Tuning a minibinder against a Burkholderiales response regulator

The target is a response regulator from Burkholderiales, possibly just one domain of it: MPQTQATAASPNPLHILLVDDDEFLLDLMKDTLLDLGATTVVLARNGIEGLKLFKQASPKPNLIICDLCMPQLGGMELLSHLSREACQAEVLIMSGHNLTPPKDQHWNLSNYSGPVLNLAEKLARIQGIKVRATFEKPITRIKVVDMLKAVGFDVKE

The starting design is a helical minibinder of 64 residues: SRQELIDENFDLVDELGELYKKYPGAREEIKRIAVTAFNYFLTDLKKSKDFLQEKIKEIRERNA

Backbone model:
């Protein structure tokens, strides 16, 4: 039977909090993550909603997949608040191709996105947040598989 | 140069991390500094650098 519990020696049930302001992406990733064996996937459309849902969750998420540049409470601000919540989840950061360079500076996008991701990881690490990996958009099914493998989840097929 | 400003910000963030370890009483302040510096870094590398330098100096003086 393909739907047999406990055939994998993987960790306990995967409880995911997914935070991004792109609602189409959220729905697509939720469907994909559930298809690949996640137990719960909770969606948040910004950092404020993400923090609220993390606080309310029982059990707490053990994986957070978070966009870095969101218009309200941004990804870094969310992670800072989570450090106050004794967050033990592993964190994966998504990087969008639509990161906006500073208005009065002439950055090319490759120079802007690389240093931003590196600084975000450093600042989150200071606070004890477990940033495990980063993934560039667009997000494909293969990248979702890679996300789960990065946190040691045994993905079927 | 822009790359020099980026490198300076990274060095200052490393310093901030050492202060976080050394001064438990400053940890909440340092978390707020981290967020503000990140937001400045997104828009103005020099402002982020100047902000970090100022805050690191203040923390050291307060805890000396």
């Amino acid at each position: 039977m393909p739907q047999t519990q406990a055939t994998a020696a993987s960790p306990n049930p995967l409880h995911i909090l997914l935070v991004d302001d792109d609602e189409f992406l959220l729905d697509l990733m939720k469907d994909t993550l559930l298809d690949l064996g996640a137990t719960t996937v909770v969606l948040a459309r910004n950092g404020i909603e993400g923090l609220k849902l993390f606080k309310q969750a029982s059990p707490k998420p053990n994986l957070i997949i978070c966009d870095l540049c969101m218009p309200q409470l941004g990804g870094m601000e969310l992670l800072s608040h989570l450090s106050r919540e004794a967050c033990q989840a592993e964190v994966l950061i998504m990087s969008g191709h639509n990161l906006t360079p500073p208005k009065d500076q002439h950055w090319n996008l490759s120079n802007y996105s690389g240093p931003v991701l590196n600084l975000a990881e450093k600042l989150a690490r200071i606070q004890g947040i477990k940033v495990r990996a980063t993934f560039e958009k667009p997000i494909t099914r293969i990248k979702v598989v890679d996300m789960l493998k990065a946190v040691g989840f045994d993905v079927k097929e | 140069s822009r790359q020099e400003l980026i490198d300076e910000n990274f060095d200052l963030v490393d310093e901030l991390g050492e202060l976080y370890k050394k001064y438990p009483g400053a940890r909440e302040e340092i978390k707020r500094i981290a967020v503000t510096a990140f937001n400045y870094f997104l828009t103005d590398l020099k402002k982020s650098k100047d902000f970090l330098q100022e805050k690191i100096k203040e923390i050291r003086e307060r805890n000396a």

The site centers on the target's helical stretch from Pro115 to Gln127, flanked by Leu68, Trp107 and the helical residues from Met76 to Arg84. The binder's Phe10, Val13, Phe38 and Phe41 cover its hydrophobic middle, while Asp14, Glu28, Lys31 and Asn39 make polar contacts around the edge.

All structures and outcomes here are computed, not measured. Each step changes the current lead, the best design so far, and is compared with it.

Step 1. Changing the binder's Phe10 to Trp and Phe41 to Asn gives a much poorer predicted binder. Both original rings lie against the target's Pro115 and Leu119, and the variant cannot be placed reliably. Trp may crowd the site, or polar Asn may leave it uncovered. Neither change is kept.

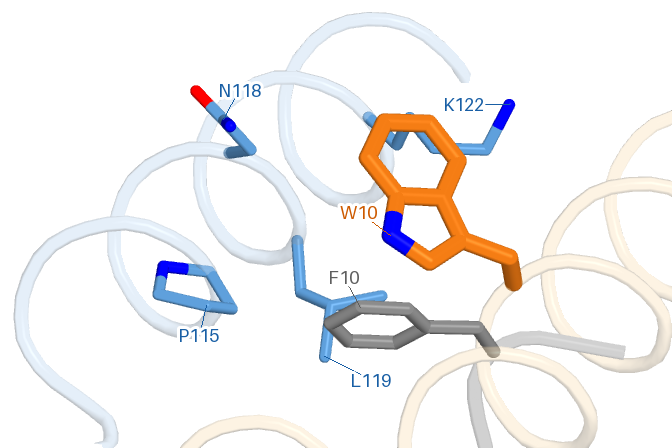
Phe10 to Trp near Pro115, Asn118, Leu119 and Lys122, with the old side chain gray, the new one orange and target residues blue. Only one of the repeated predictions is pictured each time, with dashes for its possible hydrogen bonds; only those that persist from model to model count as bonds in the text.

Step 2. With Asn39 to Arg and Asp44 to Met, predicted binding is about the same. Arg39 trades a hydrogen bond to the target's Glu77 for a salt bridge, and Met44 only grazes its Asp104 and Trp107. Swapping one polar link for another may gain little, and the lead stands.

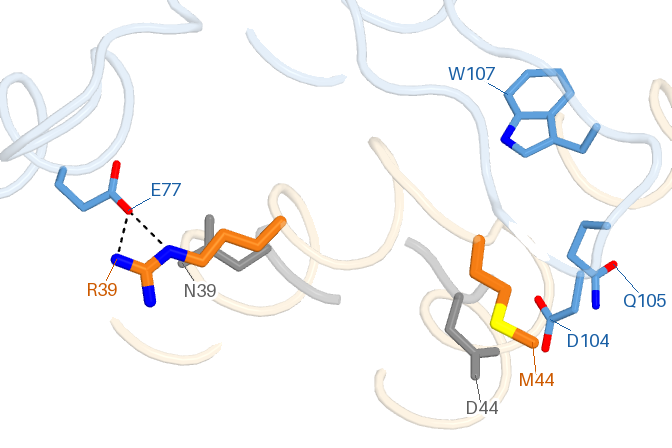
Asn39 to Arg and Asp44 to Met, with the target's Glu77, Asp104 and Trp107.

Step 3. Ala34 to Ser and Lys57 to Arg make a better predicted binder, which becomes the current lead. Ser34 rests against the target's Leu123 just as Ala did, and neither side chain at 57 holds a contact with the target. The contacts do not explain the gain.

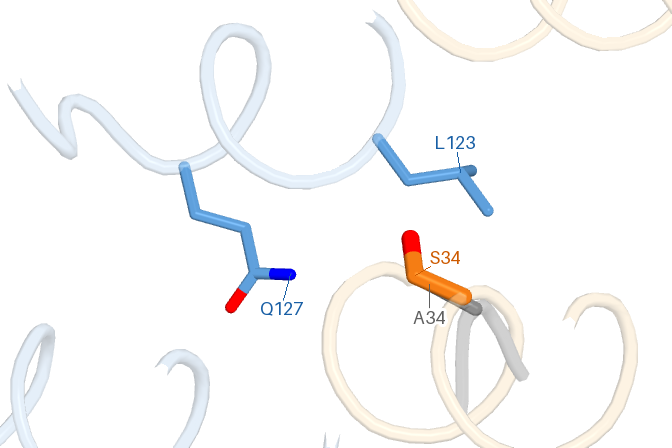
Ala34 to Ser beside the target's Leu123 and Gln127.

Step 4. Phe38 to Tyr together with Phe41 to Tyr leaves predicted binding far weaker, with no trustworthy model of the complex. Phe38 normally nestles among the target's Leu68, Met76, Val116, Ala120 and Leu123, with Phe41 nearby. Burying a hydroxyl in such greasy surroundings is probably costly, though either change could be responsible. Both are dropped.

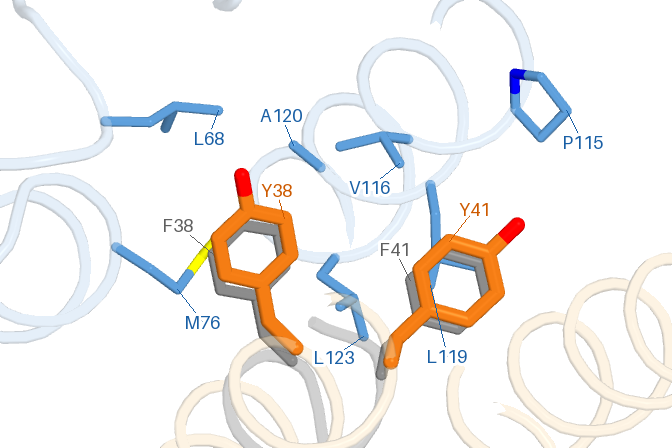
Phe38 to Tyr and Phe41 to Tyr among the target's Leu68, Met76, Val116, Leu119 and Leu123.

Step 5. Arg2 to Met alone yields a poorer predicted binder and is set aside. Arg only brushes the target's Tyr112, whereas Met settles against both Tyr112 and Trp107. Contacts shift elsewhere, however: the binder's Phe10 loses Pro115, Val13 loses Leu119 and Phe38 loses Val116. These central losses may outweigh the contacts gained.

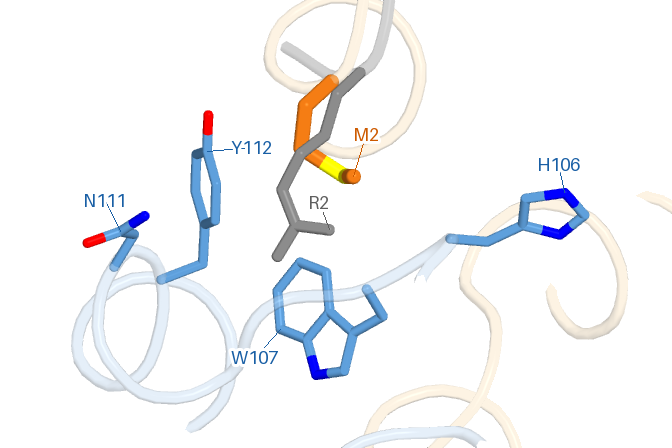
Arg2 to Met near the target's Trp107 and Tyr112.

Step 6. Glu8 to Gln leaves predicted binding essentially unchanged, and the lead stays. Neither side chain has a lasting contact with the target, so this charge on the first helix seems to matter little.

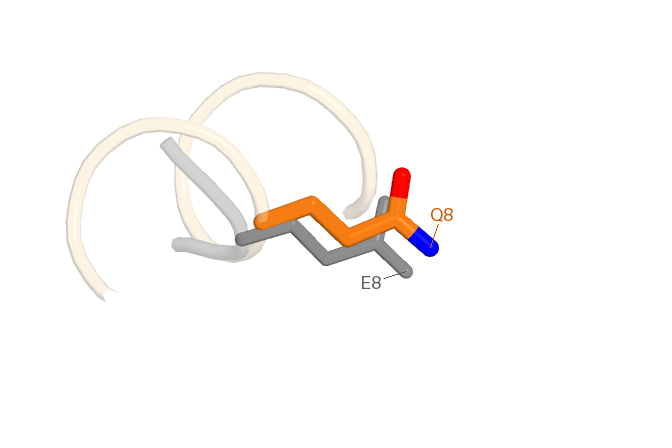
Glu8 to Gln, with no target residue close enough to be drawn.

Step 7. Tyr20 to Trp makes no real difference to predicted binding and is not adopted. Like Tyr, Trp leans on the target's Ile126, and it adds a hydrogen bond to that residue's backbone and a contact with Gln127. Other shifts may offset this, including the binder's Phe10 losing Pro115 and Lys31 losing Gln127.

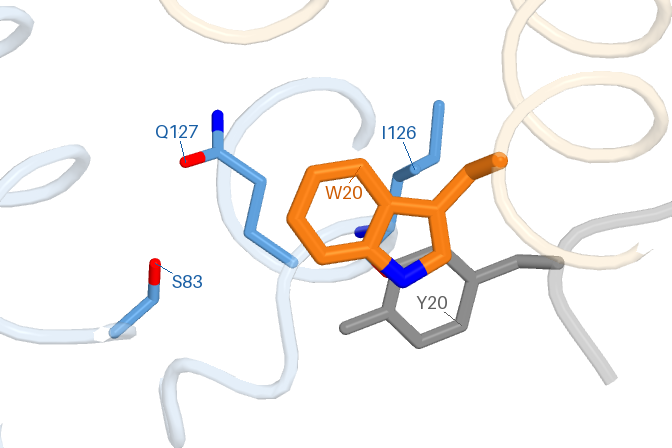
Tyr20 to Trp beside the target's Ile126 and Gln127.

Step 8. When Arg2 to Met is paired with Ser34 to Gln, predicted binding is stronger, and both join the current lead. Gln34 keeps the contact with the target's Leu123 and reaches Gln127 with a hydrogen bond. Met2 lies against His106 and Trp107, and the binder's Phe41 and Leu45 also pick up Trp107. Since Met2 alone was unfavorable, the gain appears to need Gln34, by itself or in combination.

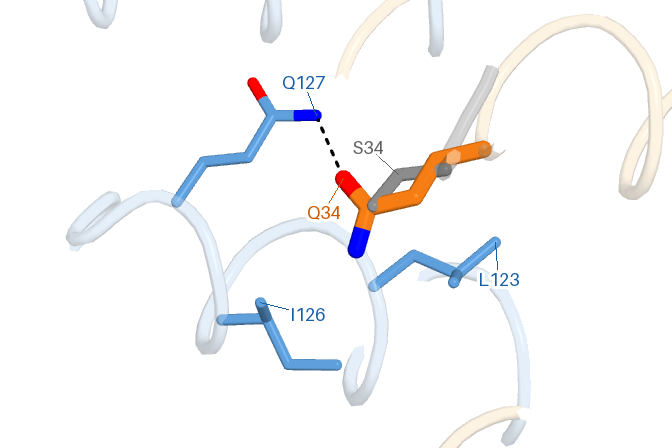
Ser34 to Gln with the target's Leu123, Ile126 and Gln127.

Step 9. The design with Phe10 to Ile and Tyr20 to Phe is a far poorer predicted binder and is discarded. Ile10 keeps the target's Lys122 but loses Asn118 and Leu119, while Phe20 keeps Ile126 but loses Gln127. Both side chains are smaller, and the reduced coverage is a likely cause.

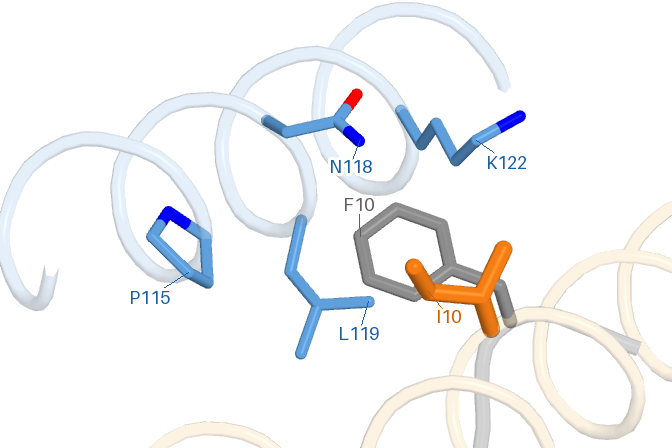
Phe10 to Ile facing the target's Pro115, Asn118, Leu119 and Lys122.

Step 10. Leu5 to Ile and Val13 to Ile weaken predicted binding, so the lead holds. Ile13 meets the same target residues as Val: Leu119, Lys122 and Leu123. Ile5 gives up a faint contact with His106, and the binder's Met2 and Phe41 lose His106 and Trp107 respectively. That end of the interface may have loosened.

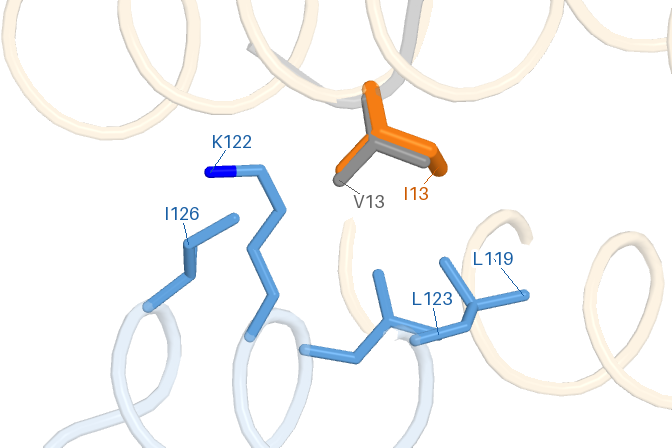
Val13 to Ile against the target's Leu119, Lys122 and Leu123.

Step 11. Met2 to Leu with Leu42 to Ala produces a poorer predicted binder, and neither is retained. Leu2 still touches the target's Trp107 but no longer His106. Ala42 preserves a backbone hydrogen bond to Tyr112 but is too short to reach Val116. Either loss could account for the decline.

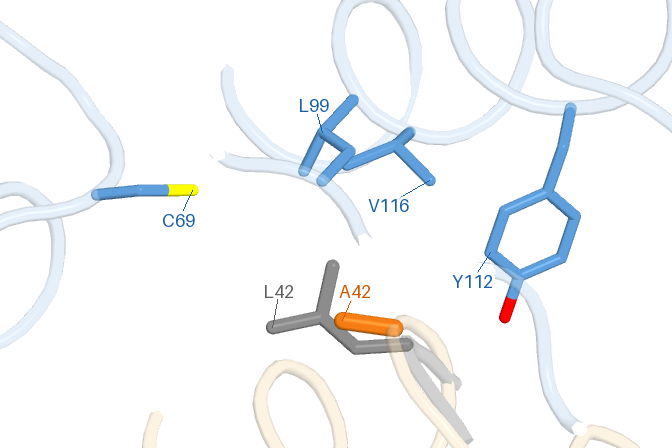
Leu42 to Ala near the target's Tyr112 and Val116.

Step 12. Predicted binding is far weaker after Phe41 to Trp, which is rejected. Phe fits among the target's Trp107, Pro115, Val116 and Leu119, whereas the variant has no dependable bound arrangement. This lone change suggests a space closely matched to Phe, consistent with the earlier designs carrying Asn or Tyr here.

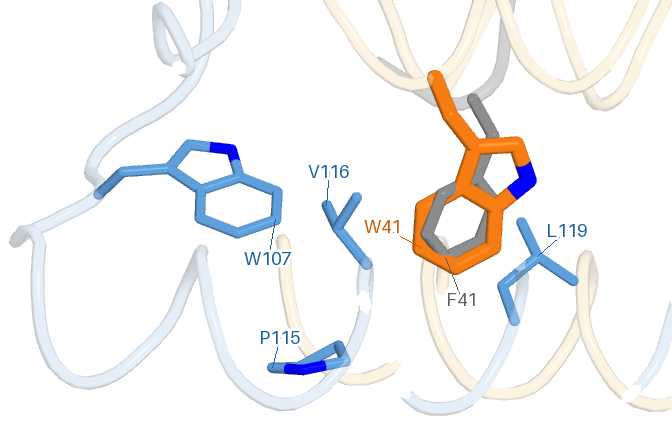
Phe41 to Trp among the target's Trp107, Pro115, Val116 and Leu119.

Step 13. Tyr20 to Trp combined with Lys31 to Arg is a better predicted binder and takes over as the current lead. Trp20 again hydrogen bonds to the backbone of the target's Ile126. Arg31 keeps Lys's hydrogen bond to Ser83 and contact with Gln127, and now also lies along Ser83 and Arg84, despite sharing the latter's charge. Trp20 was neutral in an earlier lead, which hints at a role for Arg31 without isolating it.

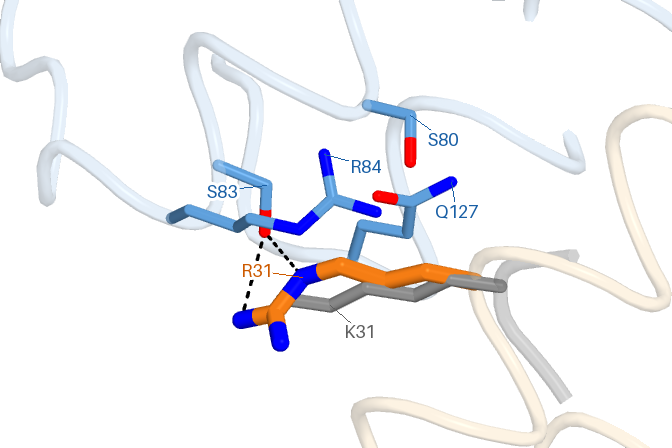
Lys31 to Arg beside the target's Ser83, Arg84 and Gln127.

Step 14. Arg31 to Leu plus Thr43 to Ser makes predicted binding much weaker, and both are abandoned. Leu31 removes the like-charge pairing with the target's Arg84 but cannot hydrogen bond to Ser83, and the binder's Gln34 loses its hold on Gln127. Ser43 gives up only a glancing contact with Asp104, so the broken polar network around position 31 is the likelier cause.

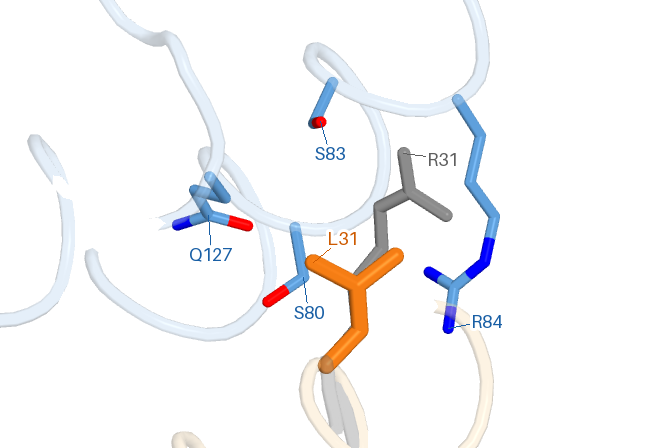
Arg31 to Leu near the target's Ser83, Arg84 and Gln127.

Step 15. Returning Gln34 to Ser gives a better predicted binder and a new lead. Ser still touches the target's Leu123 and hydrogen bonds to Gln127, though it loses Gln's bond to the Leu123 backbone. The contacts alone do not explain the gain. Given step 8, the preference may depend on context, with a small residue fitting better once Trp20 and Arg31 also meet Gln127.

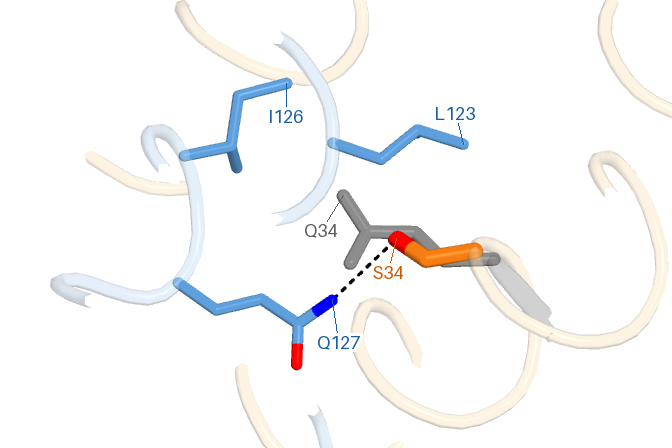
Gln34 to Ser with the target's Leu123, Ile126 and Gln127.

Step 16. With Ile6 to Asn and Val13 to Ile, predicted binding holds about level, and the lead is unchanged. Asn6 only skims the target's Pro115, where Ile sat firmly, and the binder's Phe38 loses Leu123. Ile13 again matches Val's contacts, so it seems tolerable in this setting.

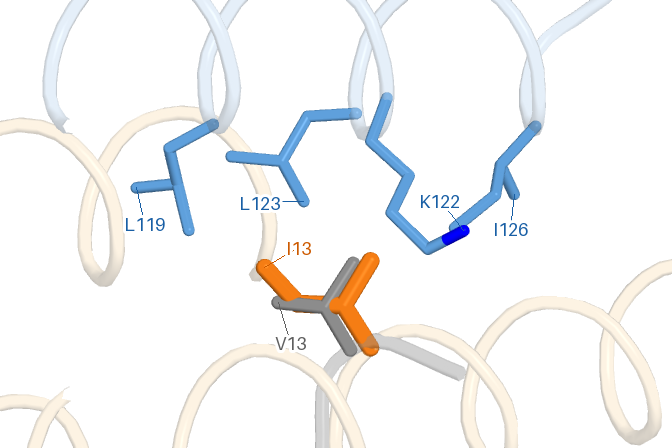
Val13 to Ile beside the target's Leu119, Lys122 and Leu123.

Step 17. Val13 to Lys and Glu28 to Lys result in a much poorer predicted binder that cannot be docked with any certainty. The first puts a charge against the target's Leu119 and Leu123, near its positive Lys122. The second replaces Arg84's salt-bridge partner with a like charge. Either could be disruptive, and neither is kept.

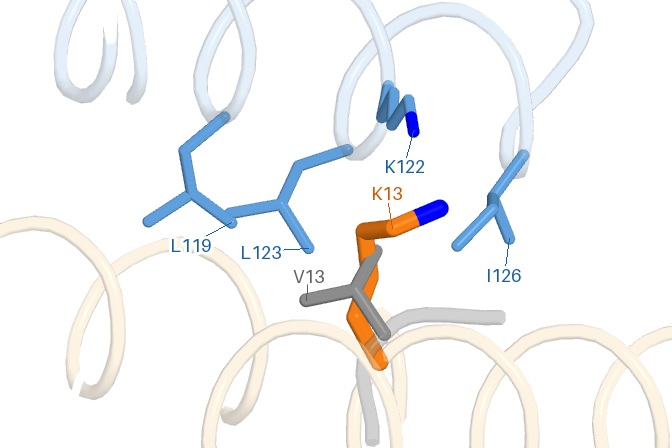
Val13 to Lys facing the target's Leu119, Lys122 and Leu123.

The best design overall comes from step 15. It carries Met2, Trp20, Arg31, Ser34 and Arg57, has a confidently modelled interface, and is a far better predicted binder than the start.

Its sequence is: SMQELIDENFDLVDELGELWKKYPGAREEIRRISVTAFNYFLTDLKKSKDFLQEKIREIRERNA

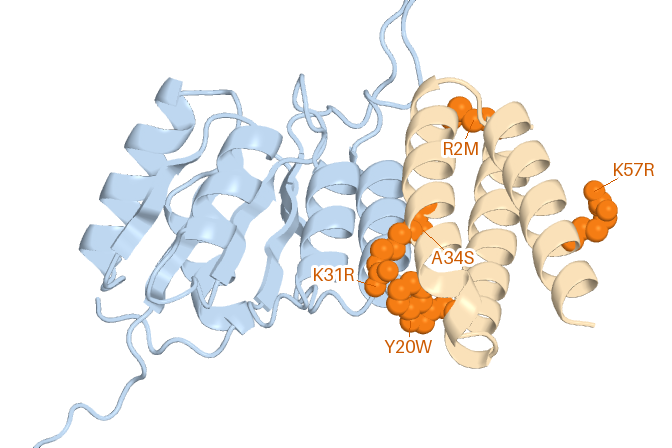
The final complex, with the target pale blue, the binder pale orange and side chains that differ from the start as orange spheres.

For this target, the predictions favor a closely fitted hydrophobic center. That means the binder's Phe38 in the pocket around Leu68, Met76 and Ala120, Phe10 and Phe41 over Pro115 and Leu119, Val or perhaps Ile at 13, and Leu42 against Val116. The clearest case is Phe41, where extra bulk alone is enough to undo the modelled complex.

At the rim, they favor Trp20 on the target's Ile126, Arg31 hydrogen bonding to Ser83, and, alongside these, a small polar Ser34 reaching Gln127. The binder's acidic Asp14 and Glu28 complement the target's Lys122 and Arg84. Although mostly drawn from paired changes, the predictions argue against polar or charged groups in the center, resizing its rings, a purely hydrophobic residue at 31, and a positive charge at 28.